Designing a nanobody against a PqqD family protein

A tyrosine on one of the target's strands is the landmark of this site, which runs along that strand and across neighbouring helices bearing both greasy and charged side chains. The target is a PqqD family protein from Actinomycetes, possibly a single domain of it, and the binder is a nanobody. Every structure and every effect on binding here is a computed estimate, and none has been measured.

Target sequence: MYSLSKAITWNDVDDGAVILVHGTGEYLHIDSATCYAVQRLVNGSTLSQLIDELSKRYQEVTPEQLYSDYEDVLRILVGKGILEELQ

Starting nanobody: QVQLQESGGGLVQPGGSLRLSCAASGSTSNIIIRGWYRQAPGKQREQVATIASGGRINYADSVKGRFTISRDNAKNTVYLQMNSLKPEDTAVYYCNAISRLHPGIHEPSWGQGTQVTVSS

Here is the predicted structure of the unmutated complex.
């Protein structure tokens, strides 16, 4: 379970979003696919549920590779203070 | 995270030269583009020159033939050689790096800026 940190500003742009982290002043750009994944996870989807959905869309990538890729995305976004992991 | 340290700005007469340096430290292996931008009072920040990790270079039309971007990968440093300086080149010059943290996630880093003043 994940939530968006309260200490960020999320700005949609044409090809994704630009996220400002308030405490550090850092910016990240994330693409549309990453935005979609974040929105699903903060709205209650599990990573496994997300990967099941994405596997239909990205048939040339194994579900294991997708899971690993999005685990890395989540680690980065938690480490940057954009996402918070909930119990 | 990437930290950028600029140096080399100053006051110079028209026709003179300056060389700006931008040293990068931290997680520099993920940098895919380095560049120089400038902002004059009352104007928007504009791109001056960029160099991609693969070596592709781009210049703004206003500086072509006068400015040269180069790099020293061993020192993690990018240079901007500015020749034939004009009063219109007066601005705060910022170095920039774009890091690719993951496919679809990019992080810009900016230096503090260095003032270049070309005064007649």
């Amino acid at each position: 379970m994940y939530s968006l940190s309260k200490a960020i500003t999320w700005n949609d742009v044409d090809d994704g979003a630009v996220i400002l982290v308030h405490g550090t002043g850092e910016y990240l750009h994330i693409d549309s696919a990453t935005c979609y994944a974040v929105q699903r996870l903060v709205n209650g989807s599990t990573l496994s549920q997300l990967i099941d959905e994405l596997s239909k869309r990205y048939q040339e990538v194994t579900p294991e590779q997708l899971y690993s890729d999005y685990e890395d995305v989540l680690r980065i976004l938690v480490g940057k203070g954009i996402l918070e992991e909930l119990q | 995270q990437v930290q950028l340290q600029e140096s080399g700005g100053g006051l110079v007469q028209p026709g003179g030269s300056l060389r700006l340096s931008c040293a990068a430290s931290g997680s520099t292996s993920n940098i895919i583009i380095r560049g120089w931008y400038r902002q004059a009072p009352g104007k928007q920040r504009e791109q001056v020159a960029t160099i991609a990790s693969g070596g592709r270079i781009n210049y703004a039309d206003s500086v072509k033939g006068r400015f040269t971007i180069s790099r020293d990968n061993a020192k993690n440093t990018v240079y901007l050689q500015m020749n034939s300086l004009k009063p219109e080149d007066t601005a705060v010059y910022y170095c920039n790096a774009i890091s690719r943290l993951h496919p679809g996630i990019h992080e810009p880093s900016w230096g503090q800026g260095t003032q270049v003043t070309v005064s007649s």

Residues are numbered sequentially along each chain, without an antibody numbering scheme. At the start, the binder's CDR3 loop makes the contacts. Its G104 and H106 form backbone hydrogen bonds with the target's D31 and H29, and its P108 rests on that tyrosine, Y27. Binder residues L101, H102 and I105 lie against a hydrophobic patch formed by the target's L28, I30, V73 and I76, while the binder's E107 pairs with the target's K80.

Each step makes one or more substitutions in the parent sequence, meaning the best design up to that point, and is judged against it.

Does L101F compromise predicted recognition of the target? Yes, severely. In the parent, the binder's L101 leans on I76 in a target helix, but with phenylalanine there the model cannot place the nanobody reliably. Both side chains are hydrophobic, so the rigid, bulkier ring may be a poor fit for this spot. The leucine stays.

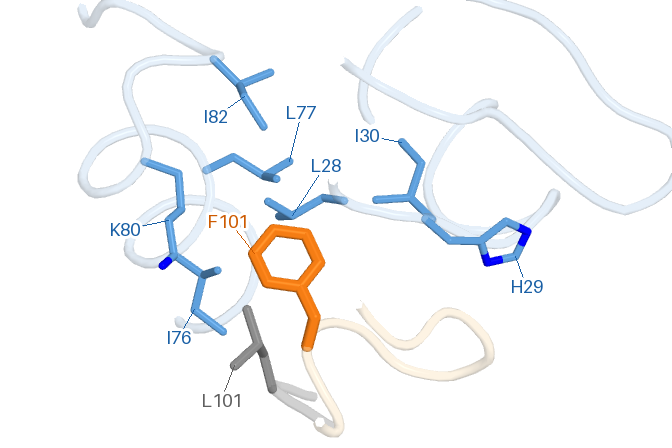
L101F overlaid on the parent's pose near target L28, I76 and K80, with the old side chain gray, the new one orange and target residues blue. Only one of the repeated predictions is pictured each time, with dashes for its possible hydrogen bonds; the discussion ignores those that don't recur across predictions.

Is predicted binding gained or reduced with P108G? Gained. The binder's proline rests against target Y27 but has no backbone NH to donate. Glycine forms a backbone hydrogen bond with Y27, plausibly extending the pairing along the target strand, and the binder's framework residue W110 now meets that tyrosine. The gain comes even though binder H102 loses touch with target D69, and binder I105 with target L28. P108G enters the parent sequence.

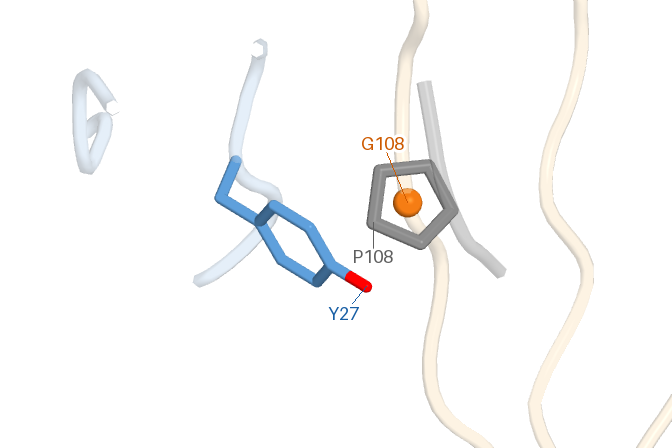
P108G beside the target's Y27.

What does G108D do to predicted affinity for the target? It lowers it. Aspartate keeps the backbone bond to target Y27, but the binder's W110 leaves that ring and its Q1 loses a hydrogen bond to target E26. An added negative charge near the acidic E26 may be unwelcome. Glycine is retained.

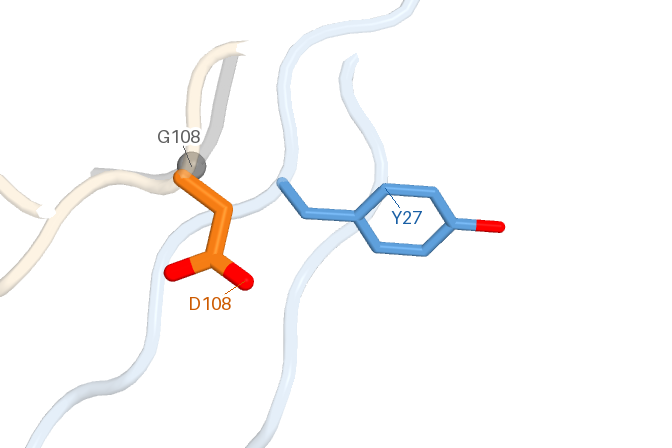
G108D next to target residue Y27.

Is the target predicted to be bound less tightly after H102T? Yes, much less tightly. The binder's H102 lies across V73 and I76 on the target helix, and the threonine variant yields no dependable model of the complex. A short, branched side chain probably cannot cover that surface as the flat imidazole ring does. The parent is unchanged.

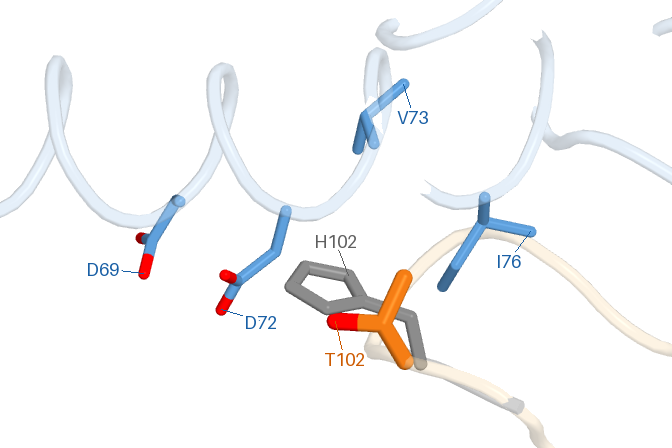
H102T with the target's D69, D72, V73 and I76.

Does P103R compromise recognition of the target in the model? No, recognition improves. Proline at this CDR3 position makes no consistent contact, whereas arginine forms a salt bridge with target D69. The neighbouring binder residue H102 also gains a hydrogen bond to D69 and touches target D72. A long, positive side chain appears to suit this acidic stretch of helix, and P103R is carried forward.

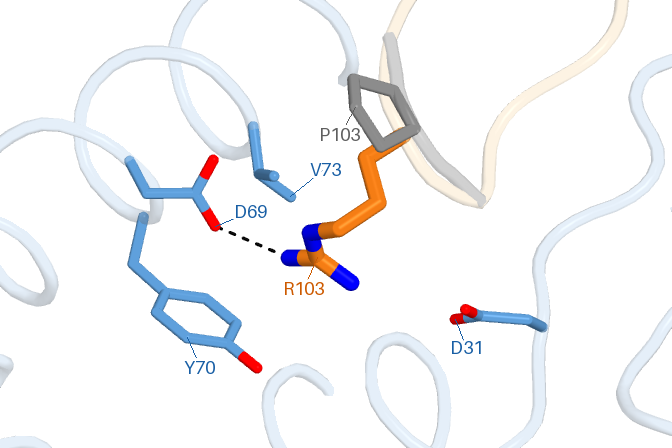
P103R among target residues D31, D69, Y70 and V73.

Is computed binding gained or reduced with L101K? Greatly reduced. The leucine's contact with target I76 gives way to a complex too uncertain to interpret. Lysine likely pays a price for bringing charge onto a hydrophobic surface, and the target's own positive K80 is nearby. The substitution is dropped.

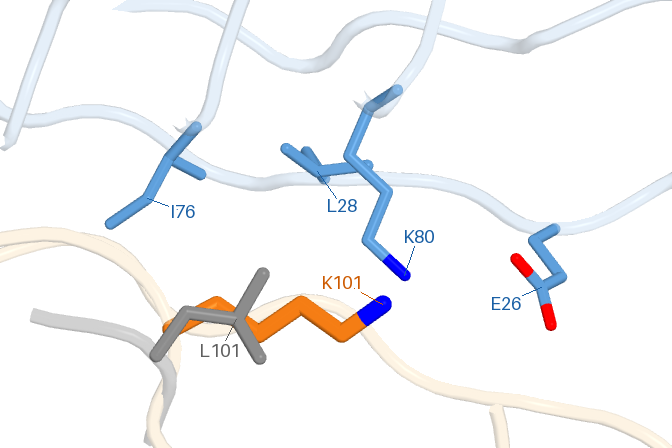
L101K superimposed on the parent's pose, with target E26, L28, I76 and K80.

What does E107Q do to the expected affinity? It leaves it about the same. The binder's E107 touches target L28 and forms a salt bridge with K80, but also sits close to the like-charged E26. Glutamine keeps the L28 contact and hydrogen bonds to K80. Giving up an attraction and a repulsion together may roughly balance, and the parent keeps E107.

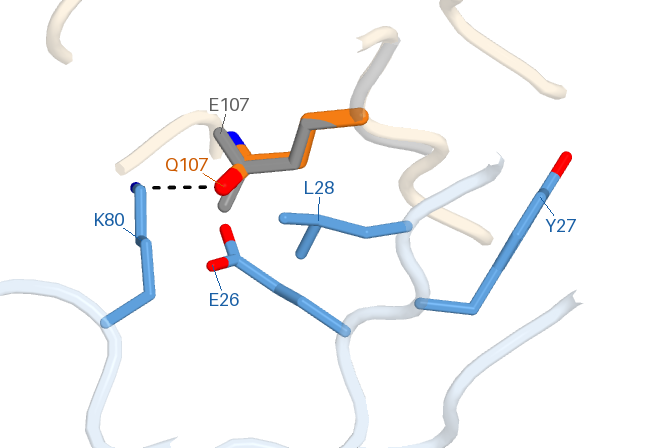
E107Q alongside the target's E26, Y27, L28 and K80.

Is the target expected to be bound less tightly after N96M+I98Y+L101G+G108H? Yes, far less tightly. In the parent, binder N96 hydrogen bonds to target Y27, I98 grazes it and G108 pairs with its backbone, while L101 meets target I76. The variant has no trustworthy docking position. Losing the leucine side chain or crowding the tyrosine could each contribute, but the effects cannot be separated, and the whole set is discarded.

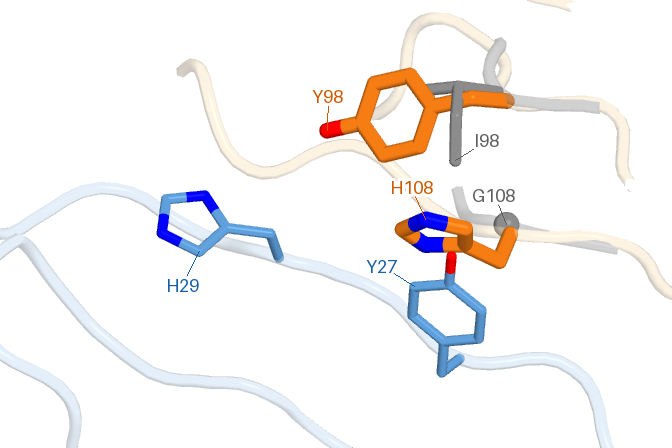
G108H and I98Y laid over the parent's pose near target Y27 and H29.

Does H102Q compromise modelled recognition of the target? Yes, heavily. The binder's histidine hydrogen bonds to target D69 and lies against D72, V73 and I76. Glutamine bonds to D72 instead and keeps I76, but lets go of D69 and V73. Binder I105 picks up target L28 without making up the difference. Hydrogen bonding alone seems insufficient here, and the ring's shape probably matters too. H102 stays.

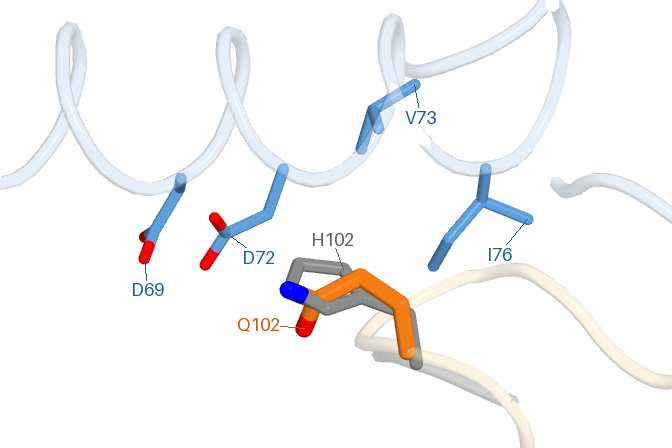
H102Q facing target residues D69, D72, V73 and I76.

Is predicted binding gained or reduced with R103I? Sharply reduced. Isoleucine cannot replace the salt bridge to target D69 and finds no lasting contact of its own. Binder H102 still touches D69 but no longer hydrogen bonds to it. Losing both polar links likely explains part of the drop, and a branched side chain may also sit awkwardly in the loop. Arginine is kept.

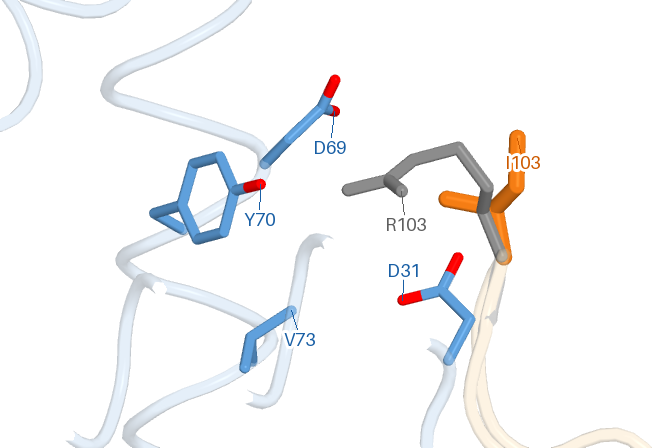
R103I with the target's D31, D69, Y70 and V73.

What does L101E do to computed affinity for the target? It lowers it greatly. The model no longer settles on a binding arrangement, even though glutamate might in principle pair with target K80. With phenylalanine and both signs of charge faring badly, the spot beside target I76 appears to call for a nonpolar side chain of leucine's size and shape. The parent stands.

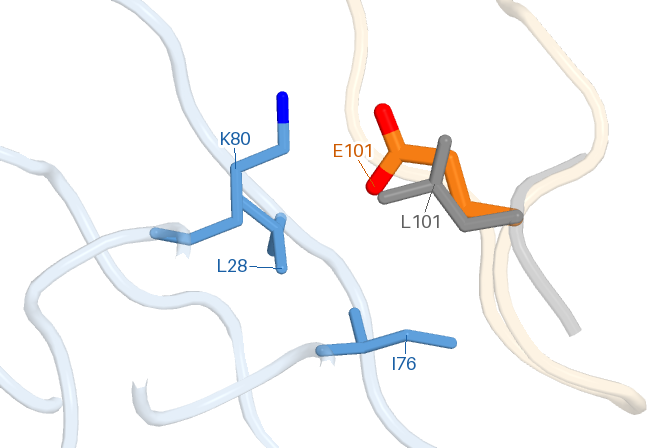
L101E overlaid on the parent's pose beside target L28, I76 and K80.

In the model, is the target bound less tightly after G108S? No, about equally tightly. Serine preserves the backbone hydrogen bond with target Y27, although binder W110 loses its contact with that residue. The same contact disappears with aspartate, so its loss alone is unlikely to explain that earlier decline. A small, neutral side chain seems tolerated, but with no clear gain the parent keeps G108.

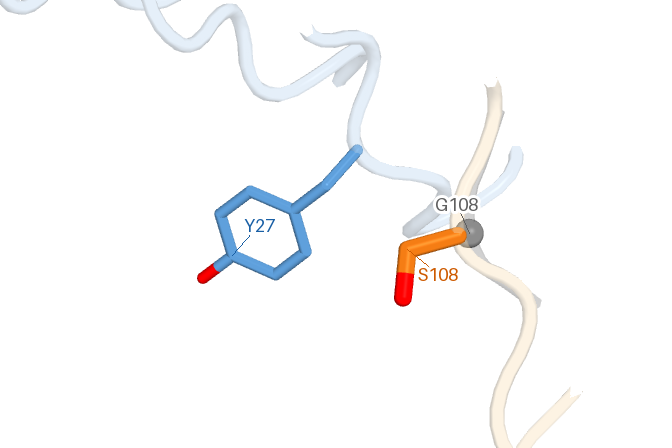
G108S beside the target's Y27.

Does R103P+H106T+E107Q+G108A compromise predicted recognition? No, recognition is essentially unaffected. The binder loses its salt bridge to target D69 and the W110 contact with Y27. Its T106 and A108 keep the backbone bonds to target H29 and Y27, and its Q107 hydrogen bonds to both E26 and K80 while touching L28. Those glutamine contacts may offset the missing arginine, though no single contribution is isolated. The set is not adopted.

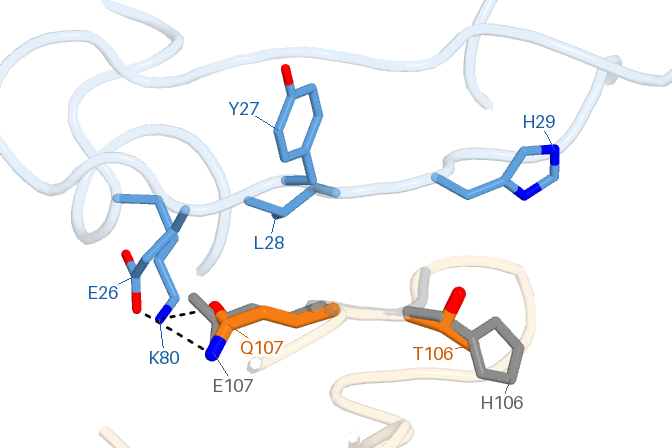
E107Q and H106T along target residues E26, Y27, L28, H29 and K80.

Is expected binding gained or reduced with I105A? Reduced, by a wide margin. The binder's I105 nestles between I30 on the target strand and V73 on the helix. With alanine, the nanobody's position becomes uncertain. A lone methyl group presumably leaves this hydrophobic hollow unfilled, which suggests that the isoleucine anchors the loop. It remains in the parent sequence.

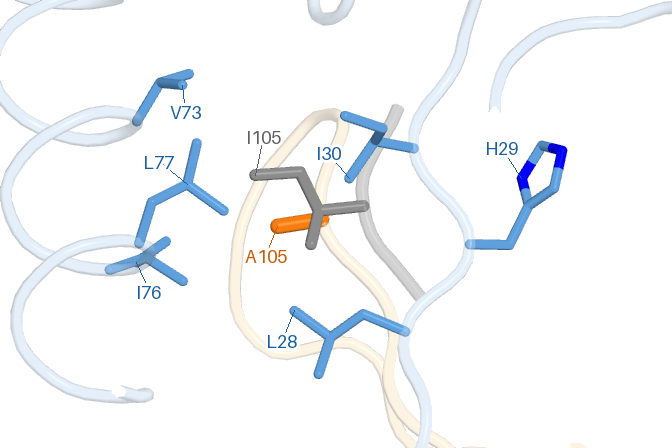
I105A superimposed on the parent's pose among target L28, I30, V73, I76 and L77.

What does R34M+R100V+H102T+E107D do to predicted affinity? It lowers it a great deal. Binder positions 34, in CDR1, and 100 have no stable target contact before or after. T102 touches target V73 and I76 but loses D69 and D72, while the shorter D107 gives up K80 and L28 and stays near the like-charged E26. Binder I105 adds contacts with target L28 and L77. H102T is a likely contributor, given its earlier result alone, but the others may share the blame. None is kept.

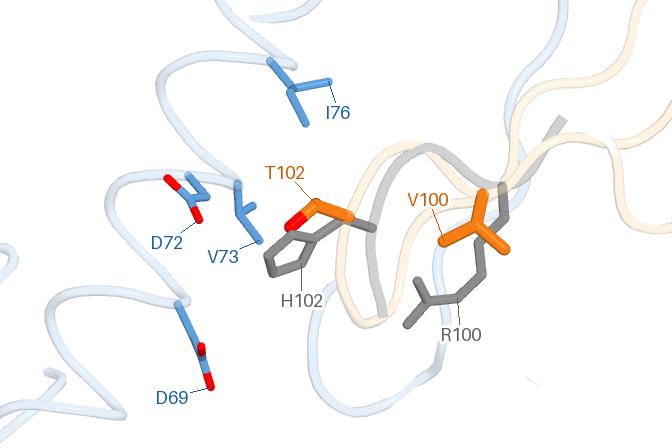
H102T and R100V with the target's D69, D72, V73 and I76.

Is the target predicted to be bound less tightly after G104I? Yes, much less tightly. The binder's G104 makes a backbone hydrogen bond with target D31, and the isoleucine variant cannot be docked with any certainty. Branching close to the backbone may disturb that pairing, and a purely hydrophobic side chain offers nothing to the aspartate's charge. The substitution is set aside.

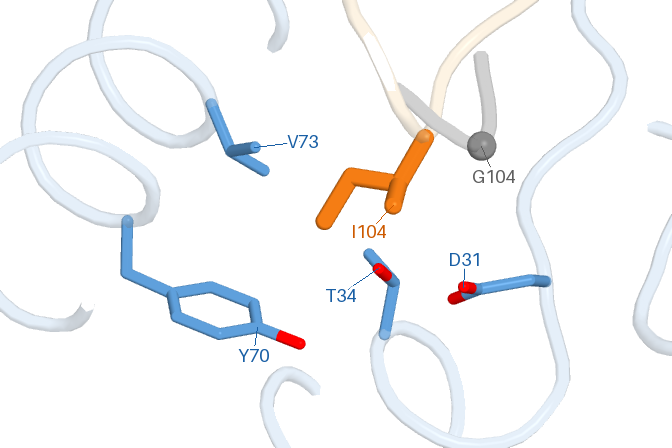
G104I laid over the parent's pose near target D31, T34, Y70 and V73.

Does S99T+R103P+E107Q+G108P compromise computed recognition of the target? Yes, recognition is weaker. Binder position 99 stays out of steady contact, and Q107 hydrogen bonds to target E26 and K80 but leaves L28. The prolines remove the salt bridge to target D69 and the backbone bond to Y27, which P108 now only rests against. Binder H102 and W110 also lose target D72 and Y27, respectively. Undoing both earlier gains plausibly accounts for the decline, and the parent is retained.

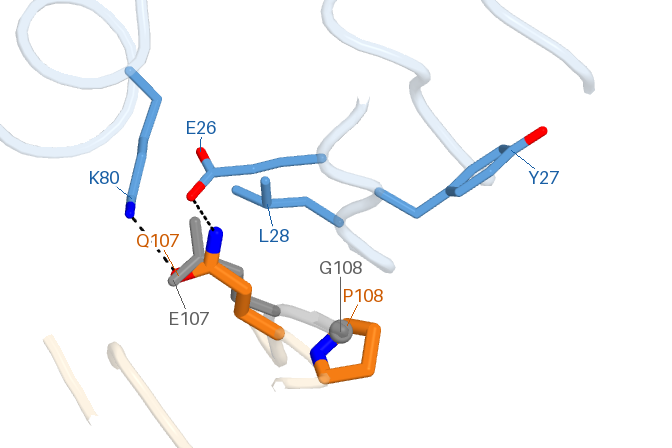
E107Q and G108P beside target residues E26, Y27, L28 and K80.

Is predicted binding gained or reduced with S99T+G104K+H106T+E107Q? Gained. Binder K104 keeps the backbone bond to target D31, adds a salt bridge to it, and lies along Y70 and V73. T106 preserves the backbone bond to target H29, Q107 touches E26 and L28 and hydrogen bonds to K80, and T99 makes no regular contact. Binder I105 gains target L28 and L77, while H102 loses D72. Lysine, unbranched and positive where isoleucine is neither, is a plausible source of the gain, but it is never tested alone. All four substitutions join the parent sequence.

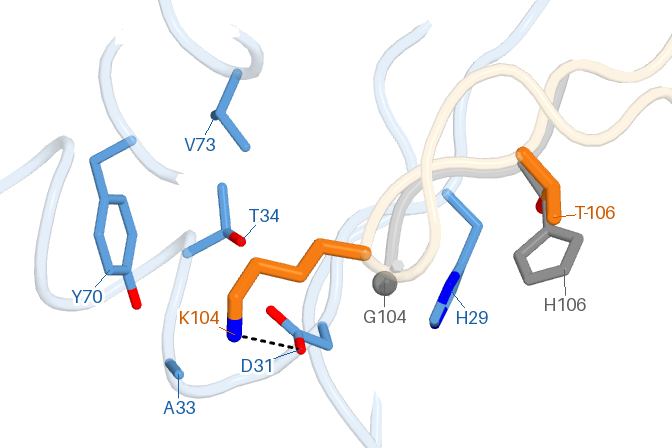
G104K and H106T with the target's H29, D31, Y70 and V73.

What does S109A do to modelled affinity for the target? It lowers it. The binder's S109 only brushes target E26 and Y27, and alanine brushes Y27 alone. The hydroxyl may help locally, but such faint contacts do not really explain the result. Serine stays.

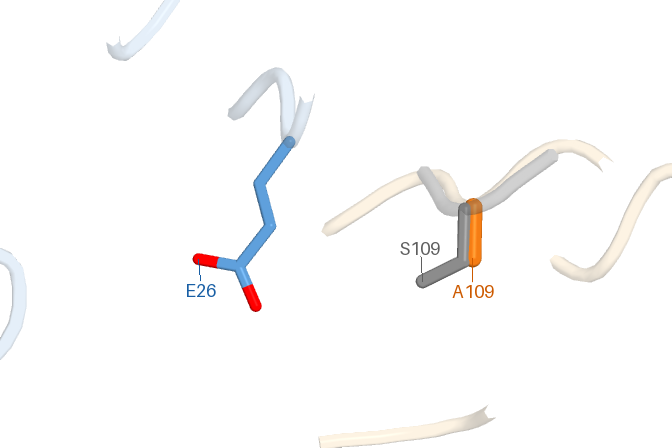
S109A near the target's E26.

The best design overall is the starting nanobody with S99T+P103R+G104K+H106T+E107Q+P108G. It is predicted to bind far better than the start, and its interface is modelled with confidence.

Final nanobody: QVQLQESGGGLVQPGGSLRLSCAASGSTSNIIIRGWYRQAPGKQREQVATIASGGRINYADSVKGRFTISRDNAKNTVYLQMNSLKPEDTAVYYCNAITRLHRKITQGSWGQGTQVTVSS

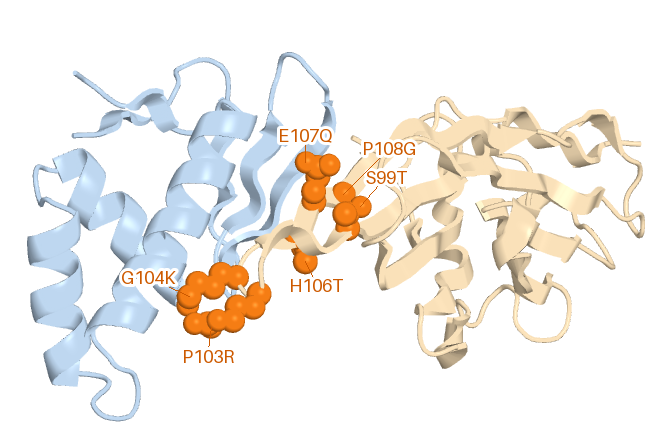
The whole final complex, with the target pale blue, the binder pale orange and side chains that differ from the start shown as orange spheres.

The predictions favor a CDR3 that pairs its backbone with the target strand, using binder positions 104, 106 and 108 against D31, H29 and Y27. Position 108 does well with glycine, tolerates serine and fares worse with proline or aspartate. Position 106 holds its backbone bond as either histidine or threonine. Binder N96 and W110 add contacts to Y27, and serine is preferred over alanine at 109.

Beside the strand, the predictions favor closely fitted side chains on the target's hydrophobic patch: leucine at binder position 101 against I76, histidine at 102 across V73 and I76, and isoleucine at 105 among L28, I30, V73, I76 and L77. Every replacement tried at these positions comes with a large predicted loss, so shrinking, enlarging or charging them is best avoided.

At the acidic edge, the predictions favor long, positive side chains: arginine at binder position 103 for the target's D69 and, with less direct evidence, lysine at 104 for D31. Isoleucine is disfavored at both. At 107, either glutamate or glutamine is long enough to reach the target's K80, and glutamine does so without placing a like charge beside E26.